The target is an N-acetyltransferase domain-containing protein from Microbacterium, possibly a single domain of it: MPAGSPDCARSPTRVPAAPGAPERTYPVGVTELRFTNEADASRYTLYRGDDLVGVLDYRDDGRTVAMTRAYTVPTFRGHGYAGDLVSRAVGELEQRGDRGVIPVCWYVADWFEANPAHRGLLKRTA

The starting binder is a nanobody, numbered sequentially along its chain: QVQLVESGGGLVQVGGSLRLSCVVSGSISSIALMGWYRQAPGKRREMVADIYAFDITDYAGSVKGRFTISRDNAKKTSYLQMNNVKPEDTGVYYCRLERRGDYWGQGTQVTVSS

The two are predicted to dock like this:
Amino acid sequence: MPAGSPDCARSPTRVPAAPGAPERTYPVGVTELRFTNEADASRYTLYRGDDLVGVLDYRDDGRTVAMTRAYTVPTFRGHGYAGDLVSRAVGELEQRGDRGVIPVCWYVADWFEANPAHRGLLKRTA
Amino acid sequence: QVQLVESGGGLVQVGGSLRLSCVVSGSISSIALMGWYRQAPGKRREMVADIYAFDITDYAGSVKGRFTISRDNAKKTSYLQMNNVKPEDTGVYYCRLERRGDYWGQGTQVTVSS
């Protein structure tokens, strides 16, 4: 089996077409989302309160982060969380500047198609 | 409903070249993750080459520099150009597509003769 045999679980959530606009702040759903890079488990996670919302699995070889699986817990599907998780992971890697990305998971690939401003990350080498 | 059909296999002399094709049929919007795998008799199926979105590629060490994976999205086709083939390249070559599921072709035989 190849590295990056992704099981990109179907996400019912639309990938945001353009996440470049500033986040609007308004009082809707007060439970804060917690984004974490669980490096020991090679995954990014998103929590809503104590509830796991989604996972973005990766493999990191020291130069490139291969994003292999995007999974949203079924009860949280349809709310944009998968796109939010990818967007946050991409943002973190852009700020670090020491990794390129391989969009192994089809969902992540679609995200980069919809977000062309971030495609520079796909050609970066550390 | 998604089908992958490999073609282009056959007999090739050591040092020669061969081009494999994999045509994807069915209702699918993207062939962003495709790969080629091979299996020799009595061995496990092994990765040969992957092509990801934006034509990012990865190769098994044993074929790097000799094989090239490519894709034509308009034709929904993946190619494996095999150059400078060696006896150890003999096997059944399978095309793979990952998109909301894991799809495999039937395989095409490549036999490298001296």

The target site combines a helical face, including Trp106, Ala109, Asp110, Phe112, Glu113, Arg119 and Leu122, with a strand carrying Ile102 and Pro103, followed by loop residue Val104. Nothing here is measured: structures and binding effects are computational predictions. Each step makes replacements in the parent sequence, the best binder so far.

## Step 1: L33F

Is predicted binding impaired by L33F?

Result: Yes, severely. Binder Leu33, in CDR1, only grazes target Val104. With phenylalanine, the complex cannot be modelled reliably, perhaps because the ring needs more room.

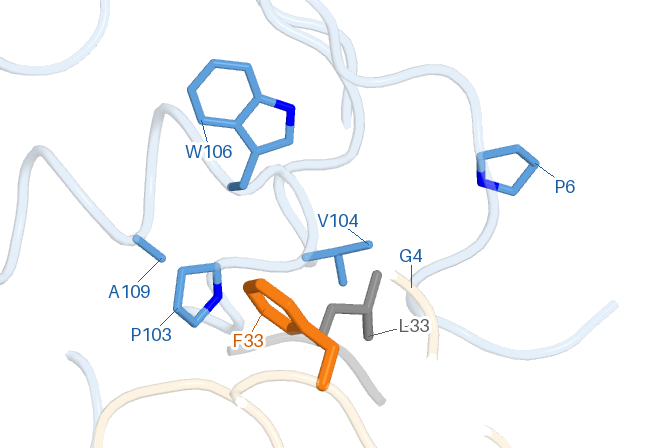
L33F near target Val104 and Trp106, with the old side chain gray, the new one orange and target residues blue. Only one of the repeated predictions is pictured each time, with dashes for its possible hydrogen bonds; a bond that most other predictions lack is treated as absent in the text.

## Step 2: R96S

Judge the R96S variant: does predicted binding drop?

Result: Yes, it drops. Binder Arg96, in CDR3, hydrogen-bonds to target Ser5. The much shorter serine may not reach, and the binder's placement becomes uncertain.

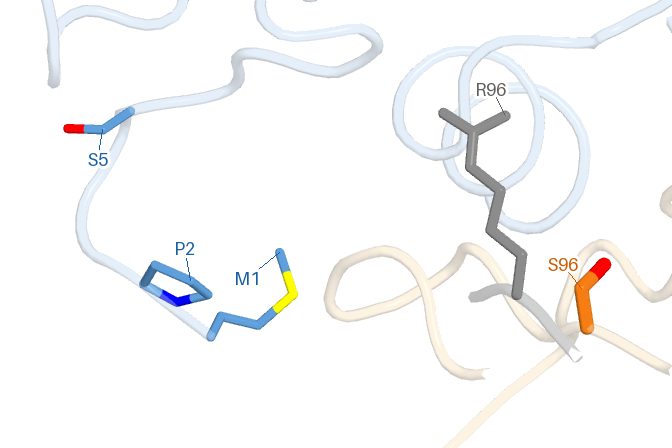
R96S with target Met1, Pro2 and Ser5.

## Step 3: F54E

Would F54E be expected to outbind the parent sequence?

Result: Probably not; it falls far short. Binder Phe54, in CDR2, nestles against target Pro103, Phe112, Glu113, Arg119 and Leu122. Glutamate yields no dependable arrangement, plausibly because it puts charge where a nonpolar ring fits.

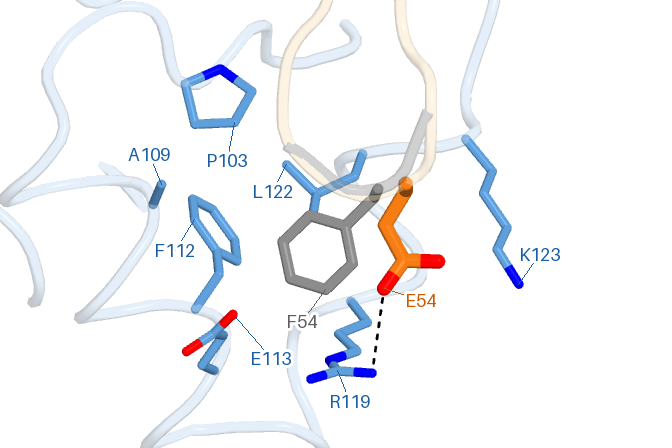
F54E among target Phe112, Glu113, Arg119 and Leu122.

## Step 4: Y52S+R99L+R100G

If we swap in Y52S+R99L+R100G, does the binder's modelled hold change?

Result: Yes, it weakens greatly. Binder Tyr52, in CDR2, covers target Ile102 and Val104. Both CDR3 arginines lean on target Trp106, and Arg99 forms a salt bridge with target Asp110. The variant lacks that ring and both charges and finds no convincing fit, but blame cannot be divided.

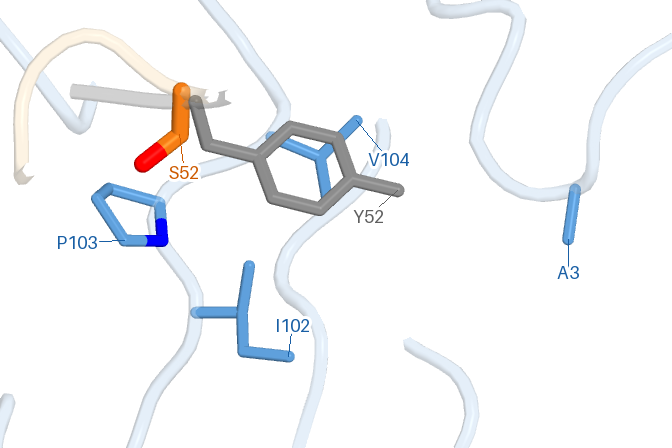
Y52S near target Ile102 and Val104, with the variant laid onto the earlier pose.

## Step 5: Y52G+E98H+R100K

Does Y52G+E98H+R100K impair predicted binding?

Result: Yes, badly. Glycine removes the binder ring covering target Ile102 and Val104. The other replacements alter CDR3, where Glu98 brushes target Ser5 to Asp7 and Trp106, and Arg100 rests on that tryptophan. Any of the three could explain the unresolved placement.

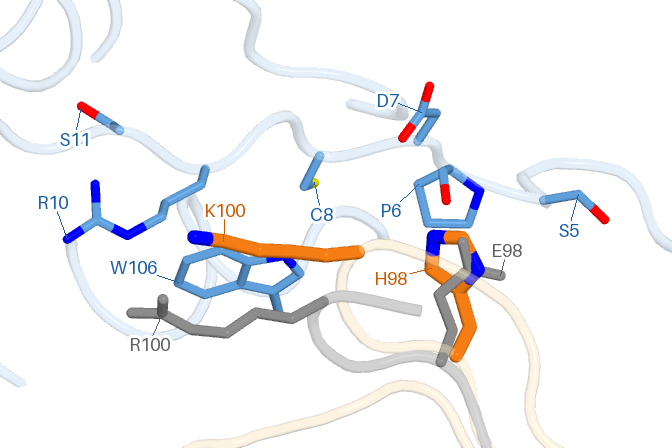
E98H and R100K near target Pro6, Asp7 and Trp106, with the variant laid onto the earlier pose.

## Step 6: Y52R

Judge Y52R: does computed binding fall?

Result: Yes, steeply, and no trustworthy complex emerges. This time binder Tyr52 changes alone. Target Ile102 and Val104 are hydrophobic and probably suit an aromatic ring better than a flexible, charged chain.

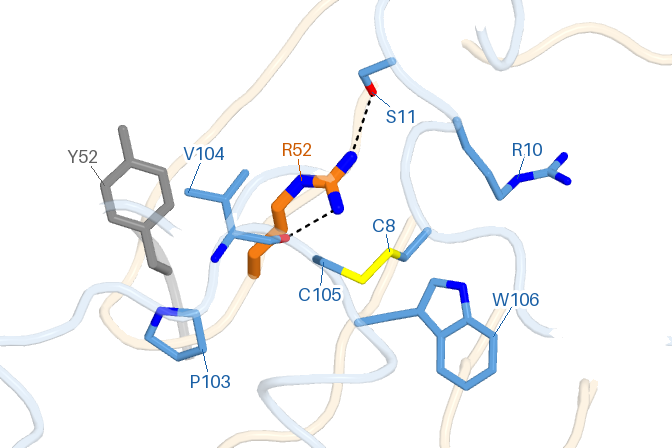
Y52R near target Pro103, Val104 and Trp106.

## Step 7: R100E

Assuming R100E were built, would it be expected to bind better than the parent sequence?

Result: Most likely, yes, and it becomes the new parent sequence. Binder residue 100 lies against target Trp106 as either arginine or glutamate, so contacts don't explain the gain. Less positive charge in an arginine-rich CDR3 may help.

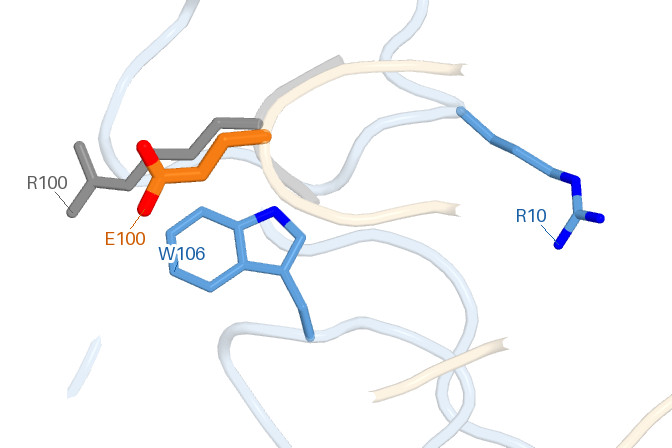
R100E with target Arg10 and Trp106.

## Step 8: R96V

With R96V swapped in, is the predicted hold any different?

Result: Yes, it loosens. Binder Arg96 now has no lasting target contact, yet valine leaves the placement in doubt. Since serine also fares worse, arginine may support the nanobody's own loop shape.

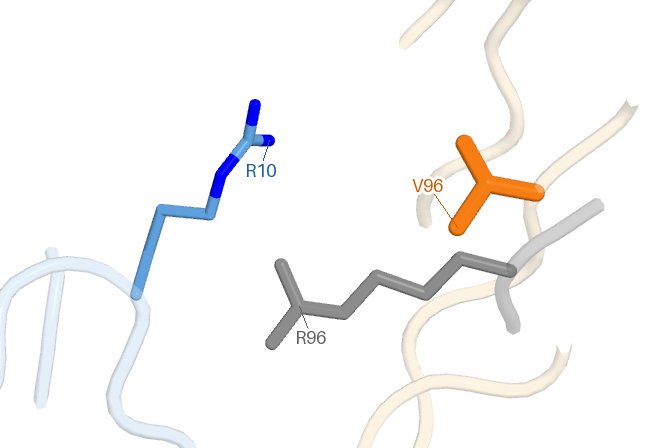
R96V with target Arg10.

## Step 9: A32V+L33K+G101K

Is modelled binding impaired by A32V+L33K+G101K?

Result: Yes, heavily. In CDR1, binder Ala32 sits against target Trp106 and Leu33 skims target Val104, while CDR3's Gly101 has no regular partner. Added bulk or positive charge could account for the lack of a credible complex.

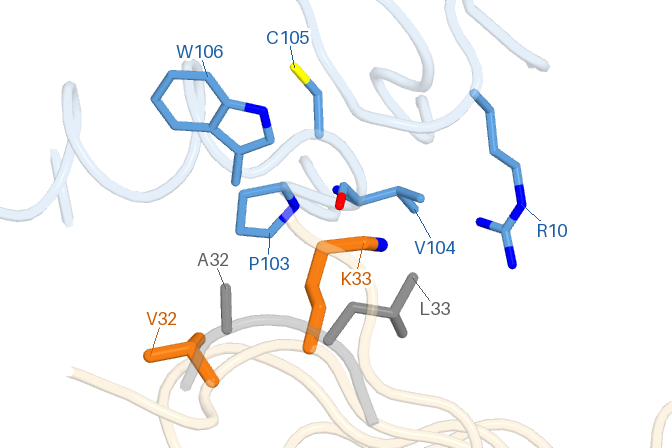
L33K and A32V near target Val104 and Trp106, with the variant laid onto the earlier pose.

## Step 10: F54I

Judge F54I: does predicted binding decline?

Result: Yes, sharply. Isoleucine keeps binder position 54 hydrophobic but gives no reliable fit. The pocket of target Phe112, Glu113, Arg119 and Leu122 seems to need a flat ring's shape as well.

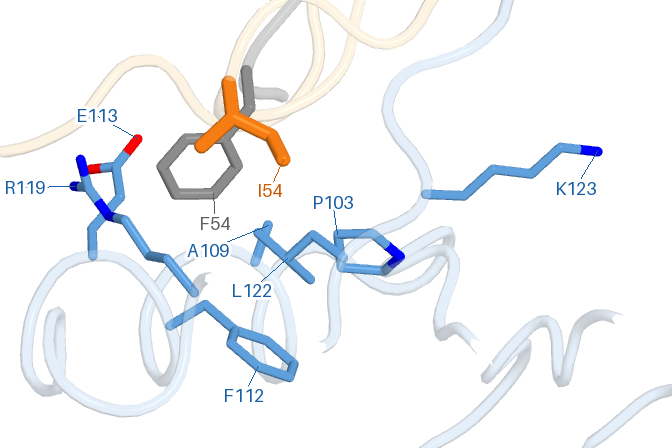
F54I among target Phe112, Glu113, Arg119 and Leu122.

## Step 11: R99K

Would R99K beat the parent sequence in predicted binding?

Result: Probably not; it falls short. Binder Lys99 keeps the salt bridge to target Asp110 and adds contact with target Trp106. However, the nanobody shifts, and its Ile56 leaves target Ile102. Arginine's broader charged tip may position the binder better.

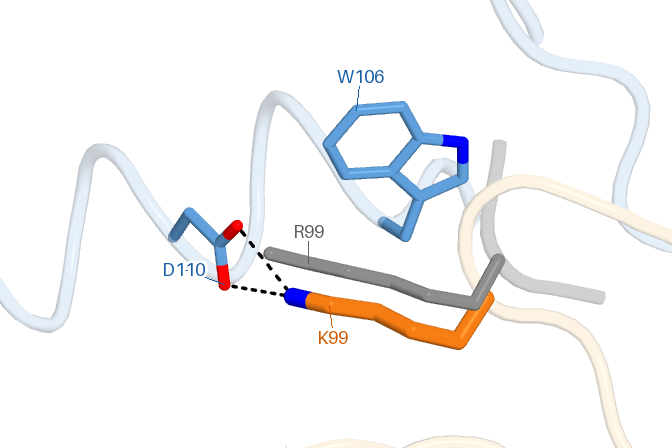
R99K with target Trp106 and Asp110.

## Step 12: Y52F+F54H+D102L

If we swap in Y52F+F54H+D102L, does the computed grip change?

Result: Yes, much of it goes, and the placement is unclear. The binder loses a hydroxyl at 52, gains a smaller, polar ring at 54, and loses CDR3's Asp102, which just reaches target Met1. Earlier steps make histidine a suspect, but it is not tested alone.

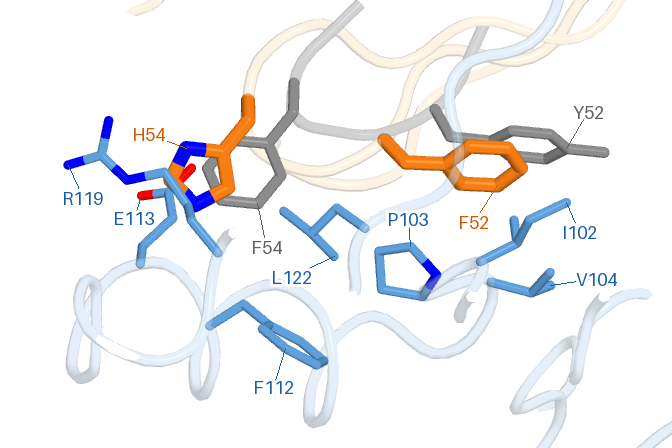
F54H and Y52F near target Ile102, Val104, Phe112 and Leu122.

## Step 13: I56F

Does I56F impair predicted binding?

Result: Not at all; it is greatly enhanced, and I56F is carried forward. Binder Ile56, in CDR2, touches only target Ile102, whereas phenylalanine also reaches Pro103, Leu122 and Lys123. Binder Phe54 regains target Pro103, and target Arg124 gains a backbone hydrogen bond with binder Thr57 and a salt bridge with binder Asp58. The larger ring apparently seats this whole stretch more closely.

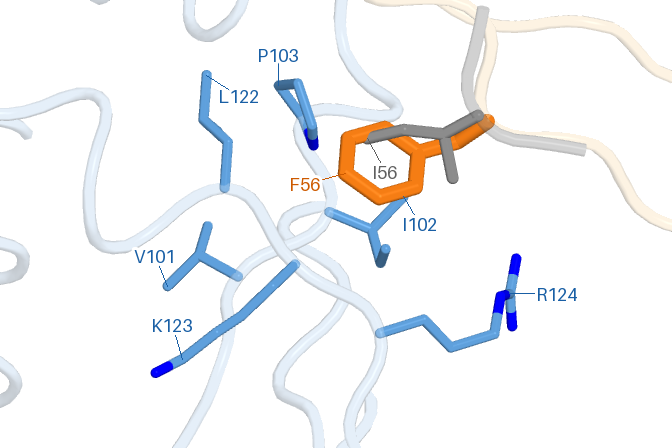
I56F with target Ile102, Pro103, Leu122 and Lys123.

## Step 14: F54K

Judge F54K: does modelled binding drop?

Result: Yes, drastically, with no settled arrangement. Lysine might seem a partner for target Glu113, but it probably cannot replace the ring against target Pro103, Phe112 and Leu122. Both charges now fare poorly here.

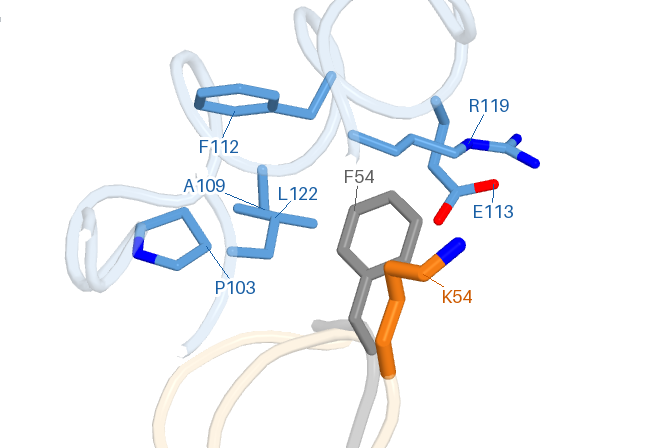
F54K among target Pro103, Phe112, Glu113 and Leu122.

## Step 15: E100R

If built, would E100R be expected to outbind the parent sequence?

Result: Probably not; it binds worse in the prediction. Both binder side chains again touch target Trp106. The cause remains unclear, but glutamate's advantage holds in a second background.

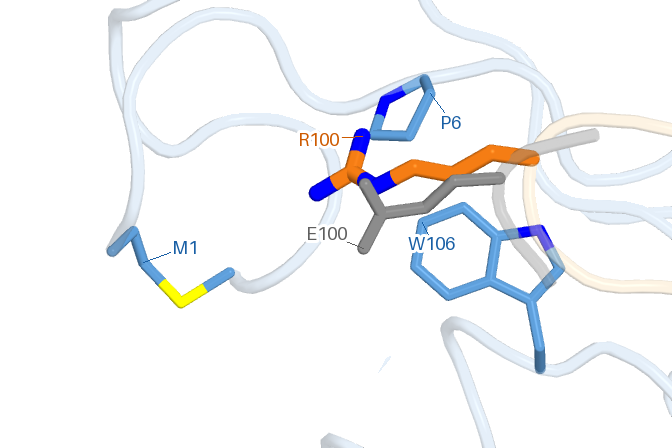
E100R with target Met1, Pro6 and Trp106.

## Step 16: F54W

Does swapping in F54W alter the predicted hold?

Result: Yes, it slips. Tryptophan keeps all of binder Phe54's partners and adds target Ala109. A large aromatic ring thus preserves the arrangement, but the double ring may fit less comfortably despite touching more.

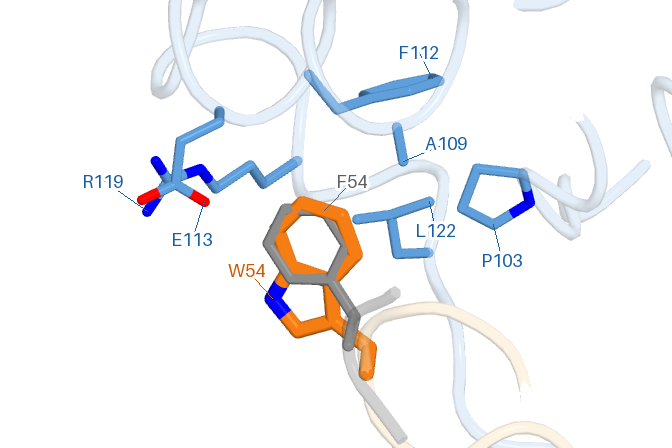
F54W among target Ala109, Phe112, Arg119 and Leu122.

## Step 17: I31L+L33N+F56I

Is predicted binding impaired by I31L+L33N+F56I?

Result: No, it is enhanced, and all three join the parent sequence. In CDR1, binder Leu31 meets target Ala109, Asp110 and Glu113, where isoleucine had no consistent contact. Binder Asn33 hydrogen-bonds to the target's Val104 backbone, replacing leucine's contact with target Arg10.

Binder Ile56 retains target Ile102, Pro103 and Leu122 but gives up Lys123. As the nanobody shifts, its Phe54 loses target Pro103 and its Thr57 loses the bond to target Arg124. The new CDR1 contacts may outweigh these losses, though no replacement can be credited individually.

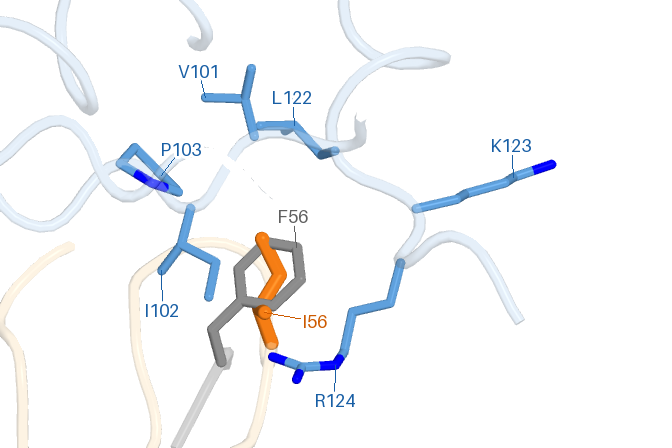
F56I with target Ile102, Pro103, Leu122 and Lys123.

## Step 18: F54Q+E98Q+R99K

Judge F54Q+E98Q+R99K: does computed binding fall?

Result: Yes, a long way, leaving no believable complex. The binder loses its pocket-filling ring, Glu98's charge near target Val104, and the arginine paired with target Asp110. Changes at 54 and 99 each hurt alone earlier, so both may contribute.

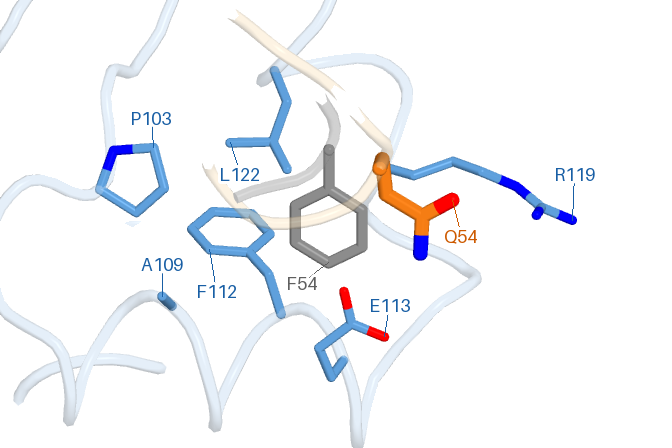
F54Q among target Phe112, Glu113, Arg119 and Leu122.

## What the predictions favor

The best design comes from step 17 and differs from the start by I31L+L33N+R100E: QVQLVESGGGLVQVGGSLRLSCVVSGSISSLANMGWYRQAPGKRREMVADIYAFDITDYAGSVKGRFTISRDNAKKTSYLQMNNVKPEDTGVYYCRLEREGDYWGQGTQVTVSS

Its interface is modelled with confidence, and its predicted binding is far better than the starting nanobody's.

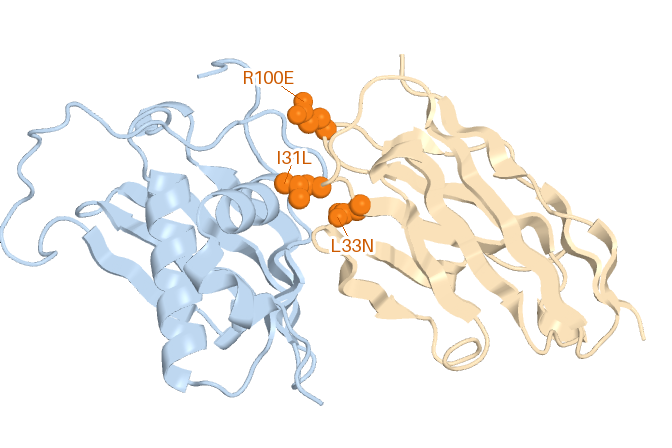
The final complex, with the target pale blue, the binder pale orange and side chains that differ from the start as orange spheres.

The predictions favor a binder with phenylalanine at 54, among target Phe112, Glu113, Arg119 and Leu122, and tyrosine at 52, over target Ile102 and Val104. Position 56 suits a hydrophobic side chain against target Ile102, Pro103 and Leu122. Phenylalanine wins there as a single replacement, and it remains untested alongside the final CDR1.

In CDR1, the favored design pairs Leu31 against the target helix with Asn33, whose small amide bonds to the target backbone. In CDR3, the predictions prefer Arg99 opposite target Asp110, glutamate over arginine at 100, and keeping Arg96.

They argue against charged, branched or oversized side chains at binder position 54, arginine at 52, phenylalanine at 33, lysine at 99, and serine or valine at 96.